# Reading an antibody interface on myotubularin-related protein 7

The starting design is an antibody Fv that sits across the β-strands and neighbouring loops of its target, a domain of myotubularin-related protein 7. Structures and binding effects alike are computed, not measured.

Target sequence: MEHIRTPKVENVRLVDRVSPKKAALGTLYLTATHVIFVENSPDTRKETWILHSQISTIEKQATTATGCPLLIRCKNFQIIQLIIPQERDCHDVYISLIRLARPGS

Starting design: VH: QVQLVQSGAEVKKPGASVKVSCKASGYTSKYIVTHWVRQAPGQGLEWMGETTDRLGFTTYNEKFKGKATMTRDTSTSTAYMELSSLRSEDTAVYYCTIGNWRRPDDVYWGQGTLVTVSS VL: DIVMTQTPLSLSVTPGQPASISCRSSQSLQVSDDYIKLEWYLQKPGQSPKLLIYKASDRASGVPDRFSGSGSGTGFTLKISRVEAEDVGVYYCFQTYQTPRTFGGGTKLEIK

Predicted complex (target, then binder):
């Protein structure tokens, strides 16, 4: 998919909205069809796969000392919050997801 | 037992291309990253790029973009690196190495492939 | 790019004596309190590099306990408590925090 600005972002945190202190560290991948978060923990093999077509909204929040929050709301009402360490990467992921998911269409 | 076996040494003329292979055996994890590392004669180690095997993402060191092309055949567990438009300064030993981002101590290196570029 | 700076460039040690090698990164390699993306390698003469230390301080399998790693953030140290003849070679630090991955310039260890 030629609309992907950054296909891989390392050191991303996936925030558990029920238990925010249990944020998982991993790598974010963008493919033509999915957003993929792969947890880097040696104790787990957890992966989160989101079809671009299942994304309803994407919100880039203000960057804080802990990084740039990116909020993804899915059509099934799941909410995925990512914290991306670098503002530039967060912007590139956001633009890529807007192009791939086409929210509001 | 895990082994990475690289293709044999190559002697090339300037302007030619070379394709180095790296076959992994005995390794079963799907969370591997294959790296290529170069070492010019008498010099240190230099990272050239990597491929995330399961997802197929390749990231190049900018220094080697356009010079190196890294590919992989997952059915044979073989990684390839092609160097184009060879120059004398491309003379080096080229290593493949496999890491596992889930198990950071799970690291293996190939024996190295000497590529010599001479007129 | 993260610049990795090793000191010294070379080290000549009497067998049985300690050795210490420093590595400094141009930015933090700390992912969490107990996860640091810094590795140490030894390349013995004529051989491929071999992993000694990962996560700044954890010994890889089969590495003698005379090797220890320490440090956090941007400053790291590899120590050998008693140097043996088999320890001869070039030691490299290596960061895996981000691409491009970068090695230090190397530290050559020789027996005096």
């Amino acid at each position: 998919m030629e609309h992907i600005r950054t296909p891989k972002v390392e050191n991303v945190r996936l925030v558990d909205r029920v238990s925010p202190k249990k944020a998982a560290l991993g790598t974010l991948y963008l493919t033509a069809t999915h957003v993929i978060f792969v947890e880097n923990s040696p104790d787990t093999r957890k992966e989160t796969w989101i079809l671009h077509s299942q994304i309803s909204t994407i919100e880039k929040q203000a960057t804080t000392a802990t990084g740039c929050p990116l909020l993804i709301r899915c059509k099934n009402f799941q909410i995925i919050q990512l914290i991306i360490p670098q503002e530039r990467d967060c912007h590139d992921v956001y633009i890529s997801l807007i192009r791939l998911a086409r929210p509001g269409s | 037992q895990v082994q990475l076996v690289q293709s044999g040494a190559e002697v090339k003329k300037p302007g030619a291309s070379v394709k180095v292979s790296c076959k992994a055996s005995g390794y079963t994890s799907k969370y591997i990253v294959t790296h290529w590392v170069r070492q010019a004669p008498g010099q240190g180690l230099e990272w050239m790029g990597e491929t995330t095997d399961r997802l197929g993402f390749t990231t190049y060191n900018e220094k080697f973009k356009g010079k190196a092309t890294m590919t992989r055949d997952t059915s044979t567990s073989t990684a390839y690196m092609e160097l184009s438009s060879l120059r004398s300064e491309d003379t080096a030993v080229y290593y493949c190495t496999i890491g596992n981002w889930r198990r950071p101590d799970d690291v293996y290196w190939g024996q190295g492939t000497l590529v010599t570029v001479s007129s | 790019d993260i610049v990795m700076t090793q000191t010294p460039l070379s080290l000549s040690v009497t067998p049985g004596q300690p050795a210490s090698i420093s590595c400094r990164s141009s930015q933090s390699l700390q992912v969490s309190d107990d996860y640091i993306k810094l590795e140490w390698y030894l390349q013995k003469p004529g051989q491929s590099p071999k992993l000694l230390i990962y996560k700044a301080s954890d010994r890889a399998s089969g590495v003698p306990d005379r090797f220890s790693g320490s440090g956090s953030g941007t400053g790291f140290t590899l120590k050998i408590s008693r140097v043996e003849a088999e320890d001869v070679g070039v030691y490299y630090c290596f960061q895996t925090y981000q691409t491009p991955r970068t090695f230090g310039g190397g530290t050559k260890l020789e027996i005096k």

Numbering runs sequentially along each chain, without an antibody scheme. In CDR-H2, heavy-chain Thr52, Leu55 and Phe57 gather around target Tyr29, while heavy-chain Glu50 and Arg54 form salt bridges with target Lys8 and Glu47, respectively. In CDR-H3, heavy-chain Trp101 lies over target Val38 to Asn40, and heavy-chain Arg102 hydrogen-bonds to the adjoining loop's backbone. Light-chain Val31, Lys37 and Tyr97 surround target Asn11, and light-chain Arg101 pairs with target Glu10.

## 1. Heavy-chain 101 and light-chain 99

The first mutant changes heavy-chain tryptophan 101 to asparagine and light-chain threonine 99 to histidine. No real effect on affinity is expected, so the starting design remains the baseline. Asparagine gives up the indole's packing and only grazes target Tyr29 and Asn40, while histidine, like threonine, hardly reaches target Glu10. The tryptophan may contribute less than its size suggests.

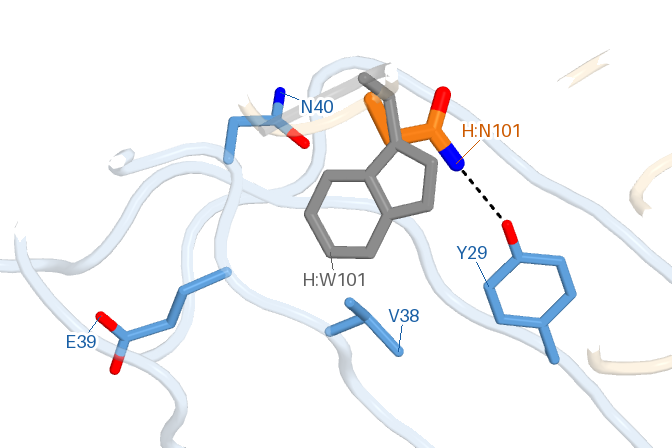
Heavy-chain tryptophan 101 to asparagine, with the old side chain gray, the new one orange, and target Tyr29, Val38, Glu39 and Asn40 blue. Here and below, any dashes link polar atoms that lie close in one sampled model; the text counts only contacts that most of the models share.

## 2. Heavy-chain 101

With heavy-chain tryptophan 101 to threonine, predicted binding surpasses the baseline, and the mutation is kept. Threonine only brushes target Asn40, and neighbouring heavy-chain Arg102 trades its hydrogen bond to the target Ser41 backbone for packing against that residue. These contacts do not readily explain the gain.

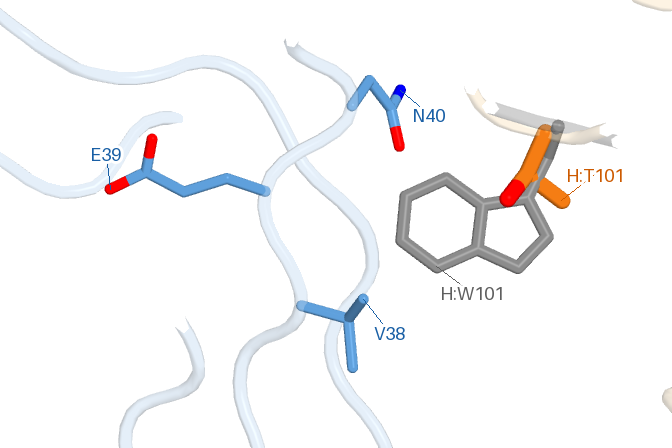
Heavy-chain tryptophan 101 to threonine, beside target Val38, Glu39 and Asn40.

## 3. Heavy-chain 57 and 101

The predicted outcome of heavy-chain phenylalanine 57 to valine with heavy-chain threonine 101 to tyrosine is a gain in binding, and both carry forward. Valine still packs against target Pro7 and Tyr29, and tyrosine reaches target Val38. Heavy-chain Thr52 gains packing and a hydrogen bond with target Tyr29, and light-chain Lys37 gains a salt bridge to target Glu10. Covering hydrophobic Val38 plausibly helps, but neither mutation is isolated.

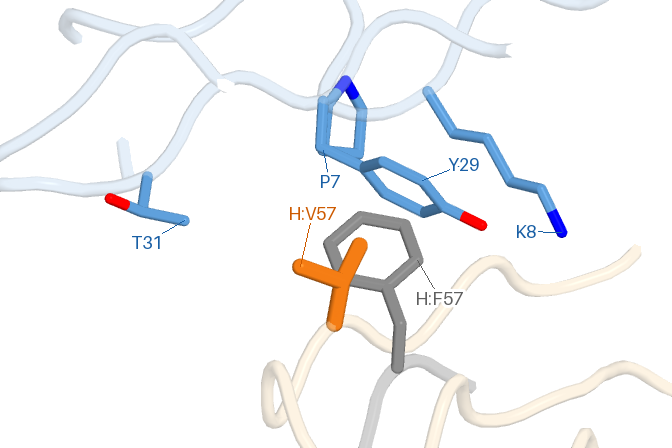
Heavy-chain phenylalanine 57 to valine, beside target Pro7, Lys8, Tyr29 and Thr31.

## 4. Light-chain 97

Should the binder carry light-chain tyrosine 97 to glutamine, its affinity is predicted to fall, so the baseline stands. This CDR-L3 residue keeps its backbone hydrogen bond to target Asn11 but exchanges ring packing for another hydrogen bond. Heavy-chain Thr52 also loses its bond to target Tyr29. A flexible amide seems a poor substitute for the ring.

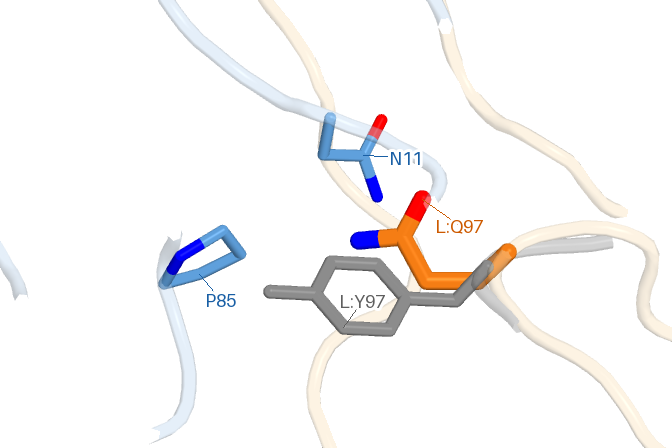
Light-chain tyrosine 97 to glutamine, beside target Asn11 and Pro85.

## 5. Heavy-chain 55

For heavy-chain leucine 55 to isoleucine, the prediction is essentially no change in binding, and leucine stays. Both isomers rest against target Tyr29, Ile36 and Trp49, a hydrophobic patch that apparently accepts either branching pattern.

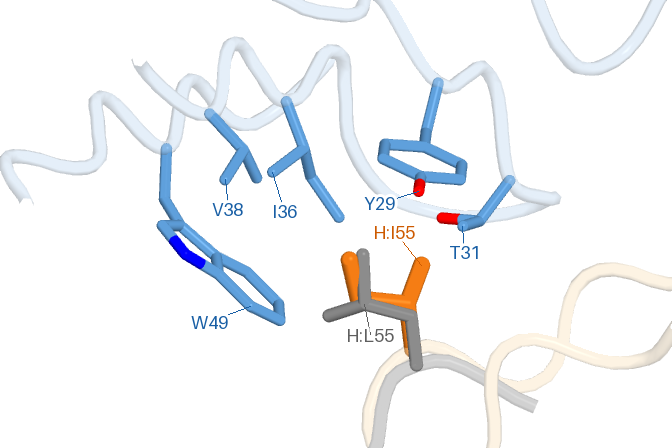
Heavy-chain leucine 55 to isoleucine, near target Tyr29, Ile36 and Trp49.

## 6. Heavy-chain 31 and 50

This mutant combines heavy-chain tyrosine 31 to valine with heavy-chain glutamate 50 to isoleucine. The expected effect on affinity is severely detrimental, and neither is kept. In the baseline, the tyrosine leans on target Arg45, and the glutamate pairs with target Lys8 despite lying near target Glu10. The mutant cannot be placed reliably, so its contacts are unknown. Isoleucine cannot form that salt bridge, but either mutation could be responsible.

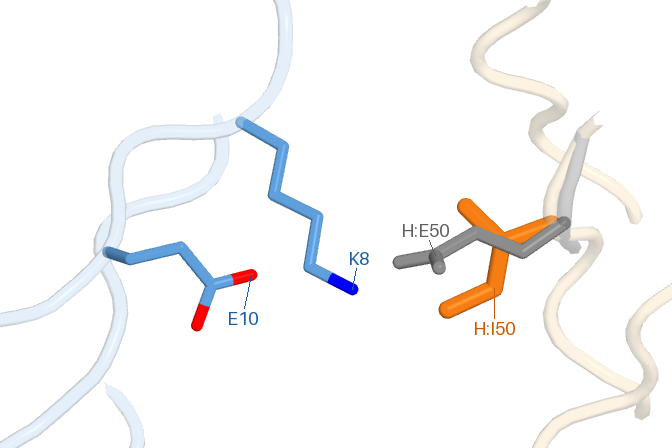
Heavy-chain glutamate 50 to isoleucine, laid onto the earlier design's pose beside target Lys8 and Glu10.

## 7. Light-chain 97

With light-chain tyrosine 97 to leucine, modelled binding trails the baseline, so tyrosine stays. The backbone bond to target Asn11 survives, but the packing does not. In CDR-L1, light-chain Val31, Tyr35 and Lys37 lose interactions with target Arg13, Leu25 and Glu10, respectively. Hydrophobicity alone seems insufficient here; a flat ring may fit better.

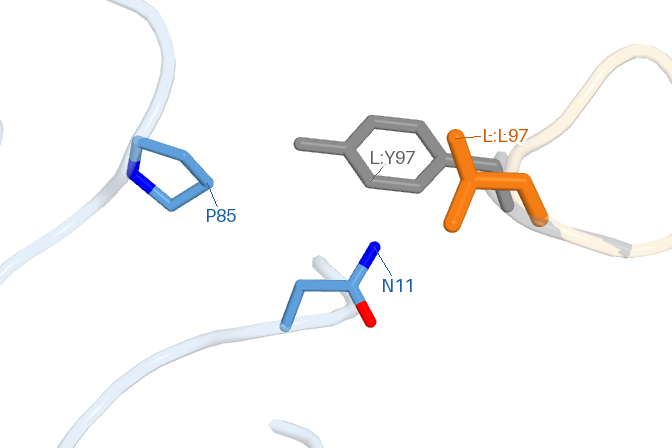
Light-chain tyrosine 97 to leucine, beside target Asn11 and Pro85.

## 8. Heavy-chain 101 and light-chain 97

The computed outcome of heavy-chain tyrosine 101 to glycine with light-chain tyrosine 97 to alanine is a large loss of binding, and both are dropped. The rings' packing against target Val38 and Asn11 disappears. Heavy-chain Arg102 also lets go of target Thr44 and Arg45, and light-chain Tyr35 of target Leu25. A new hydrogen bond from heavy-chain Tyr31 to target Glu47 apparently cannot make up for trimming both CDR3 loops.

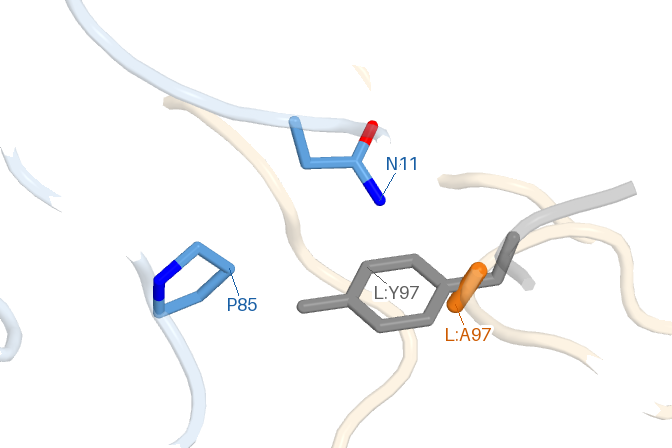
Light-chain tyrosine 97 to alanine, beside target Asn11 and Pro85.

## 9. Heavy-chain 55 and light-chain 97

Should the binder carry heavy-chain leucine 55 to valine and light-chain tyrosine 97 to phenylalanine, its affinity is expected to fall, so the baseline holds. Valine reaches the same hydrophobic patch, and phenylalanine packs against target Asn11 but without the backbone bond. Hydrogen bonds shift elsewhere, with heavy-chain Thr52 releasing target Tyr29 and heavy-chain Tyr101 engaging target Glu47. The loss cannot be assigned to one mutation.

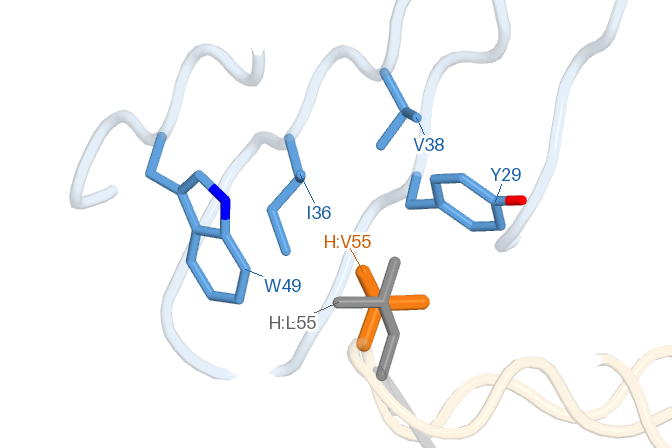
Heavy-chain leucine 55 to valine, near target Tyr29, Ile36, Val38 and Trp49.

## 10. Heavy-chain 30 and 104

For heavy-chain lysine 30 to threonine with heavy-chain proline 104 to valine, the prediction is a gain in binding, making this the new baseline. Neither position holds a lasting contact with the target before or after, so contacts offer no explanation. An indirect effect on the shape of CDR-H1 or CDR-H3 is possible.

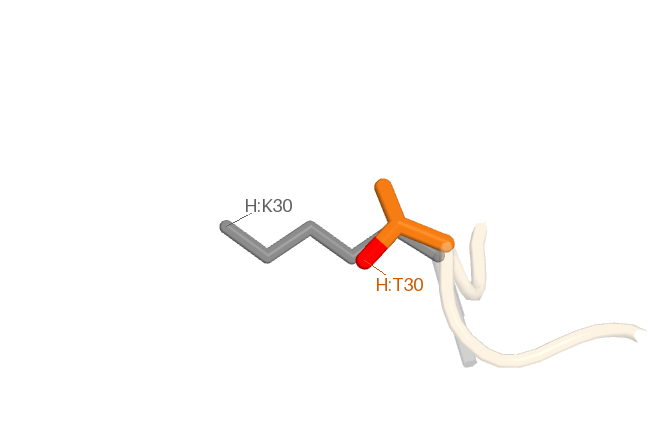
Heavy-chain lysine 30 to threonine, with no target residue close enough to draw.

## 11. Heavy-chain 55 and light-chain 35

Here heavy-chain leucine 55 to isoleucine accompanies light-chain tyrosine 35 to phenylalanine. The predicted effect on affinity is detrimental, and neither is retained. Isoleucine keeps target Tyr29 and Ile36 but loses Trp49. Phenylalanine settles against target Leu25, which tyrosine only skimmed, and heavy-chain Tyr101 gains a bond to target Glu47. Since isoleucine alone was neutral on an earlier baseline, suspicion falls on the missing hydroxyl or on the combination.

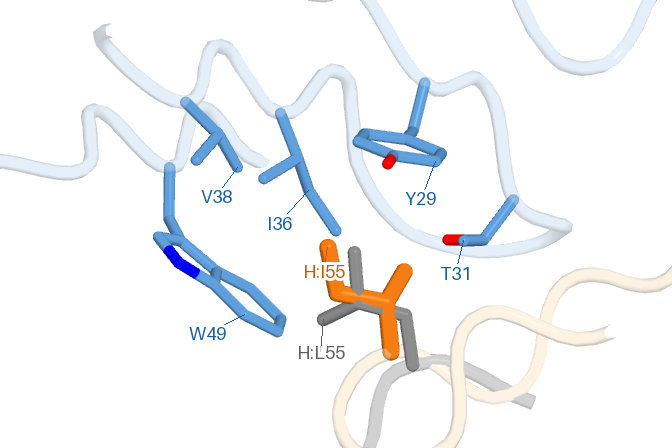
Heavy-chain leucine 55 to isoleucine, with target Tyr29, Ile36 and Trp49 nearby.

## 12. Light-chain 97 and 101

With light-chain tyrosine 97 to phenylalanine and light-chain arginine 101 to tyrosine, predicted binding resembles that of the baseline, which stays. Phenylalanine preserves both interactions with target Asn11. The arginine paired with target Glu10 but lay near positively charged target Lys8; tyrosine hydrogen-bonds to both and packs against Glu10. Heavy-chain Thr52 loses its bond to target Tyr29, so gains and losses may cancel.

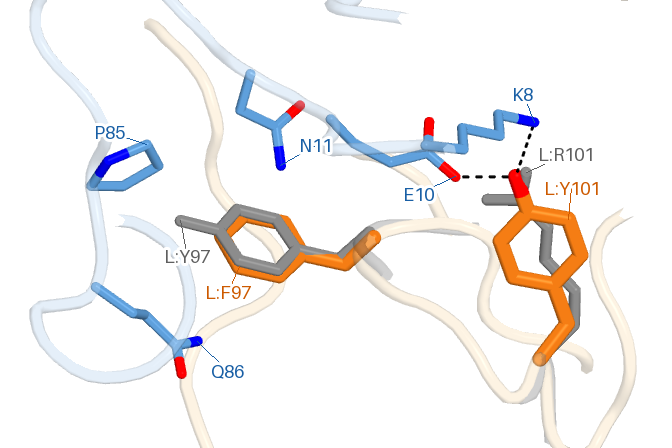
Light-chain arginine 101 to tyrosine and tyrosine 97 to phenylalanine, near target Lys8, Glu10 and Asn11.

## 13. Heavy-chain 55 and light-chain 97

The modelled outcome of heavy-chain leucine 55 to isoleucine with light-chain tyrosine 97 to phenylalanine is a loss of binding, and both are discarded. Each position keeps its contacts, and heavy-chain Tyr101 adds a bond to target Glu47, leaving the loss unexplained. Isoleucine's earlier neutrality hints that the hydroxyl of light-chain Tyr97 matters.

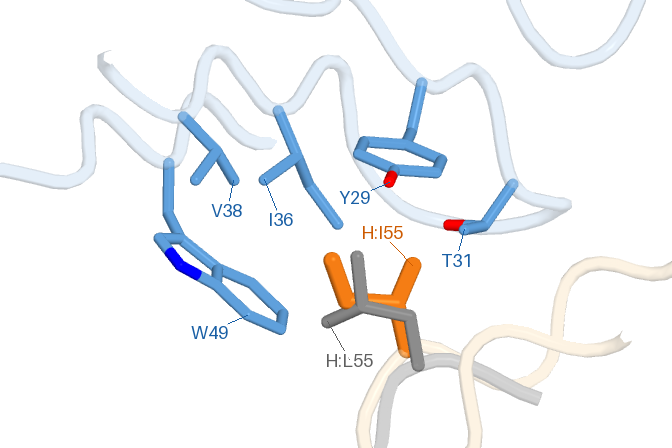
Heavy-chain leucine 55 to isoleucine, among target Tyr29, Thr31, Ile36, Val38 and Trp49.

## 14. Heavy-chain 54 and light-chain 101

Should the binder carry heavy-chain arginine 54 to phenylalanine and light-chain arginine 101 to tyrosine, its affinity is predicted to rise, and both join the baseline. Phenylalanine trades the salt bridge with target Glu47 for packing against target Val38. The new tyrosine again bonds to target Lys8 and Glu10, avoiding arginine's like-charge encounter. Heavy-chain Tyr101 gains hydrogen bonds to target Thr27 and the Val38 backbone, although heavy-chain Arg102 loses a salt bridge to target Glu47. Closer packing and less repulsion may outweigh the lost ion pairs, but the credit belongs to the combination.

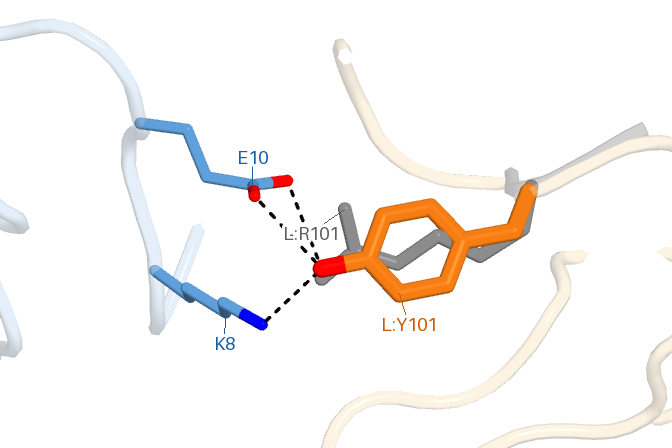
Light-chain arginine 101 to tyrosine, beside target Lys8 and Glu10.

## 15. Light-chain 97 and 99

For light-chain tyrosine 97 to threonine with light-chain threonine 99 to lysine, the prediction is a large loss of binding, leaving the baseline unchanged. No trustworthy binding geometry emerges. The mutant removes the ring that covered target Asn11 and adds a charge where threonine grazed target Glu10. Ring loss fits the earlier results, though lysine may contribute.

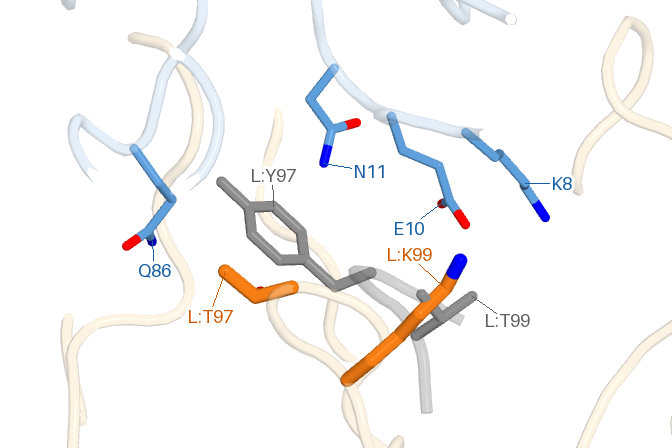
Light-chain tyrosine 97 to threonine and threonine 99 to lysine, near target Lys8, Glu10, Asn11 and Gln86.

## What this target wants

The best design is mutant 14, carrying heavy-chain Thr30, Phe54, Val57, Tyr101 and Val104, plus light-chain Tyr101. Its predicted binding is far better than the starting design's, with moderate confidence in the modelled interface.

Final design: VH: QVQLVQSGAEVKKPGASVKVSCKASGYTSTYIVTHWVRQAPGQGLEWMGETTDFLGVTTYNEKFKGKATMTRDTSTSTAYMELSSLRSEDTAVYYCTIGNYRRVDDVYWGQGTLVTVSS VL: DIVMTQTPLSLSVTPGQPASISCRSSQSLQVSDDYIKLEWYLQKPGQSPKLLIYKASDRASGVPDRFSGSGSGTGFTLKISRVEAEDVGVYYCFQTYQTPYTFGGGTKLEIK

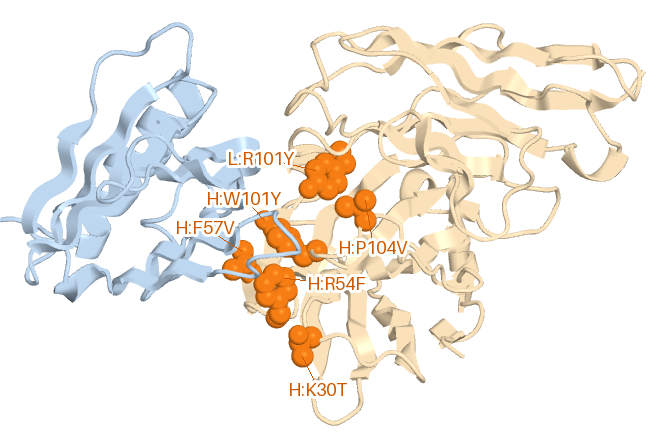
The final complex, with the target pale blue, the binder pale orange and side chains that differ from the start as orange spheres.

The predictions favor hydrophobic cover over the target's strands: aliphatic heavy-chain Leu55 on target Tyr29, Ile36 and Trp49, compact heavy-chain Val57 alongside, and aromatic heavy-chain Phe54 and Tyr101 around target Val38. Heavy-chain Arg102, never itself varied, hydrogen-bonds to the adjacent loop's backbone.

At target Lys8, Glu10 and Asn11, they favor complementary charges from heavy-chain Glu50 and light-chain Lys37, a neutral hydrogen-bonding ring at light-chain 101, and tyrosine at light-chain 97. That last preference has the most direct support, since most others rest on paired mutations or contacts alone.

The predictions argue against non-aromatic residues at light-chain 97, against replacing heavy-chain Tyr31 and Glu50 together with aliphatic residues, and against pairing a β-branched residue at heavy-chain 55 with phenylalanine at light-chain 35 or 97.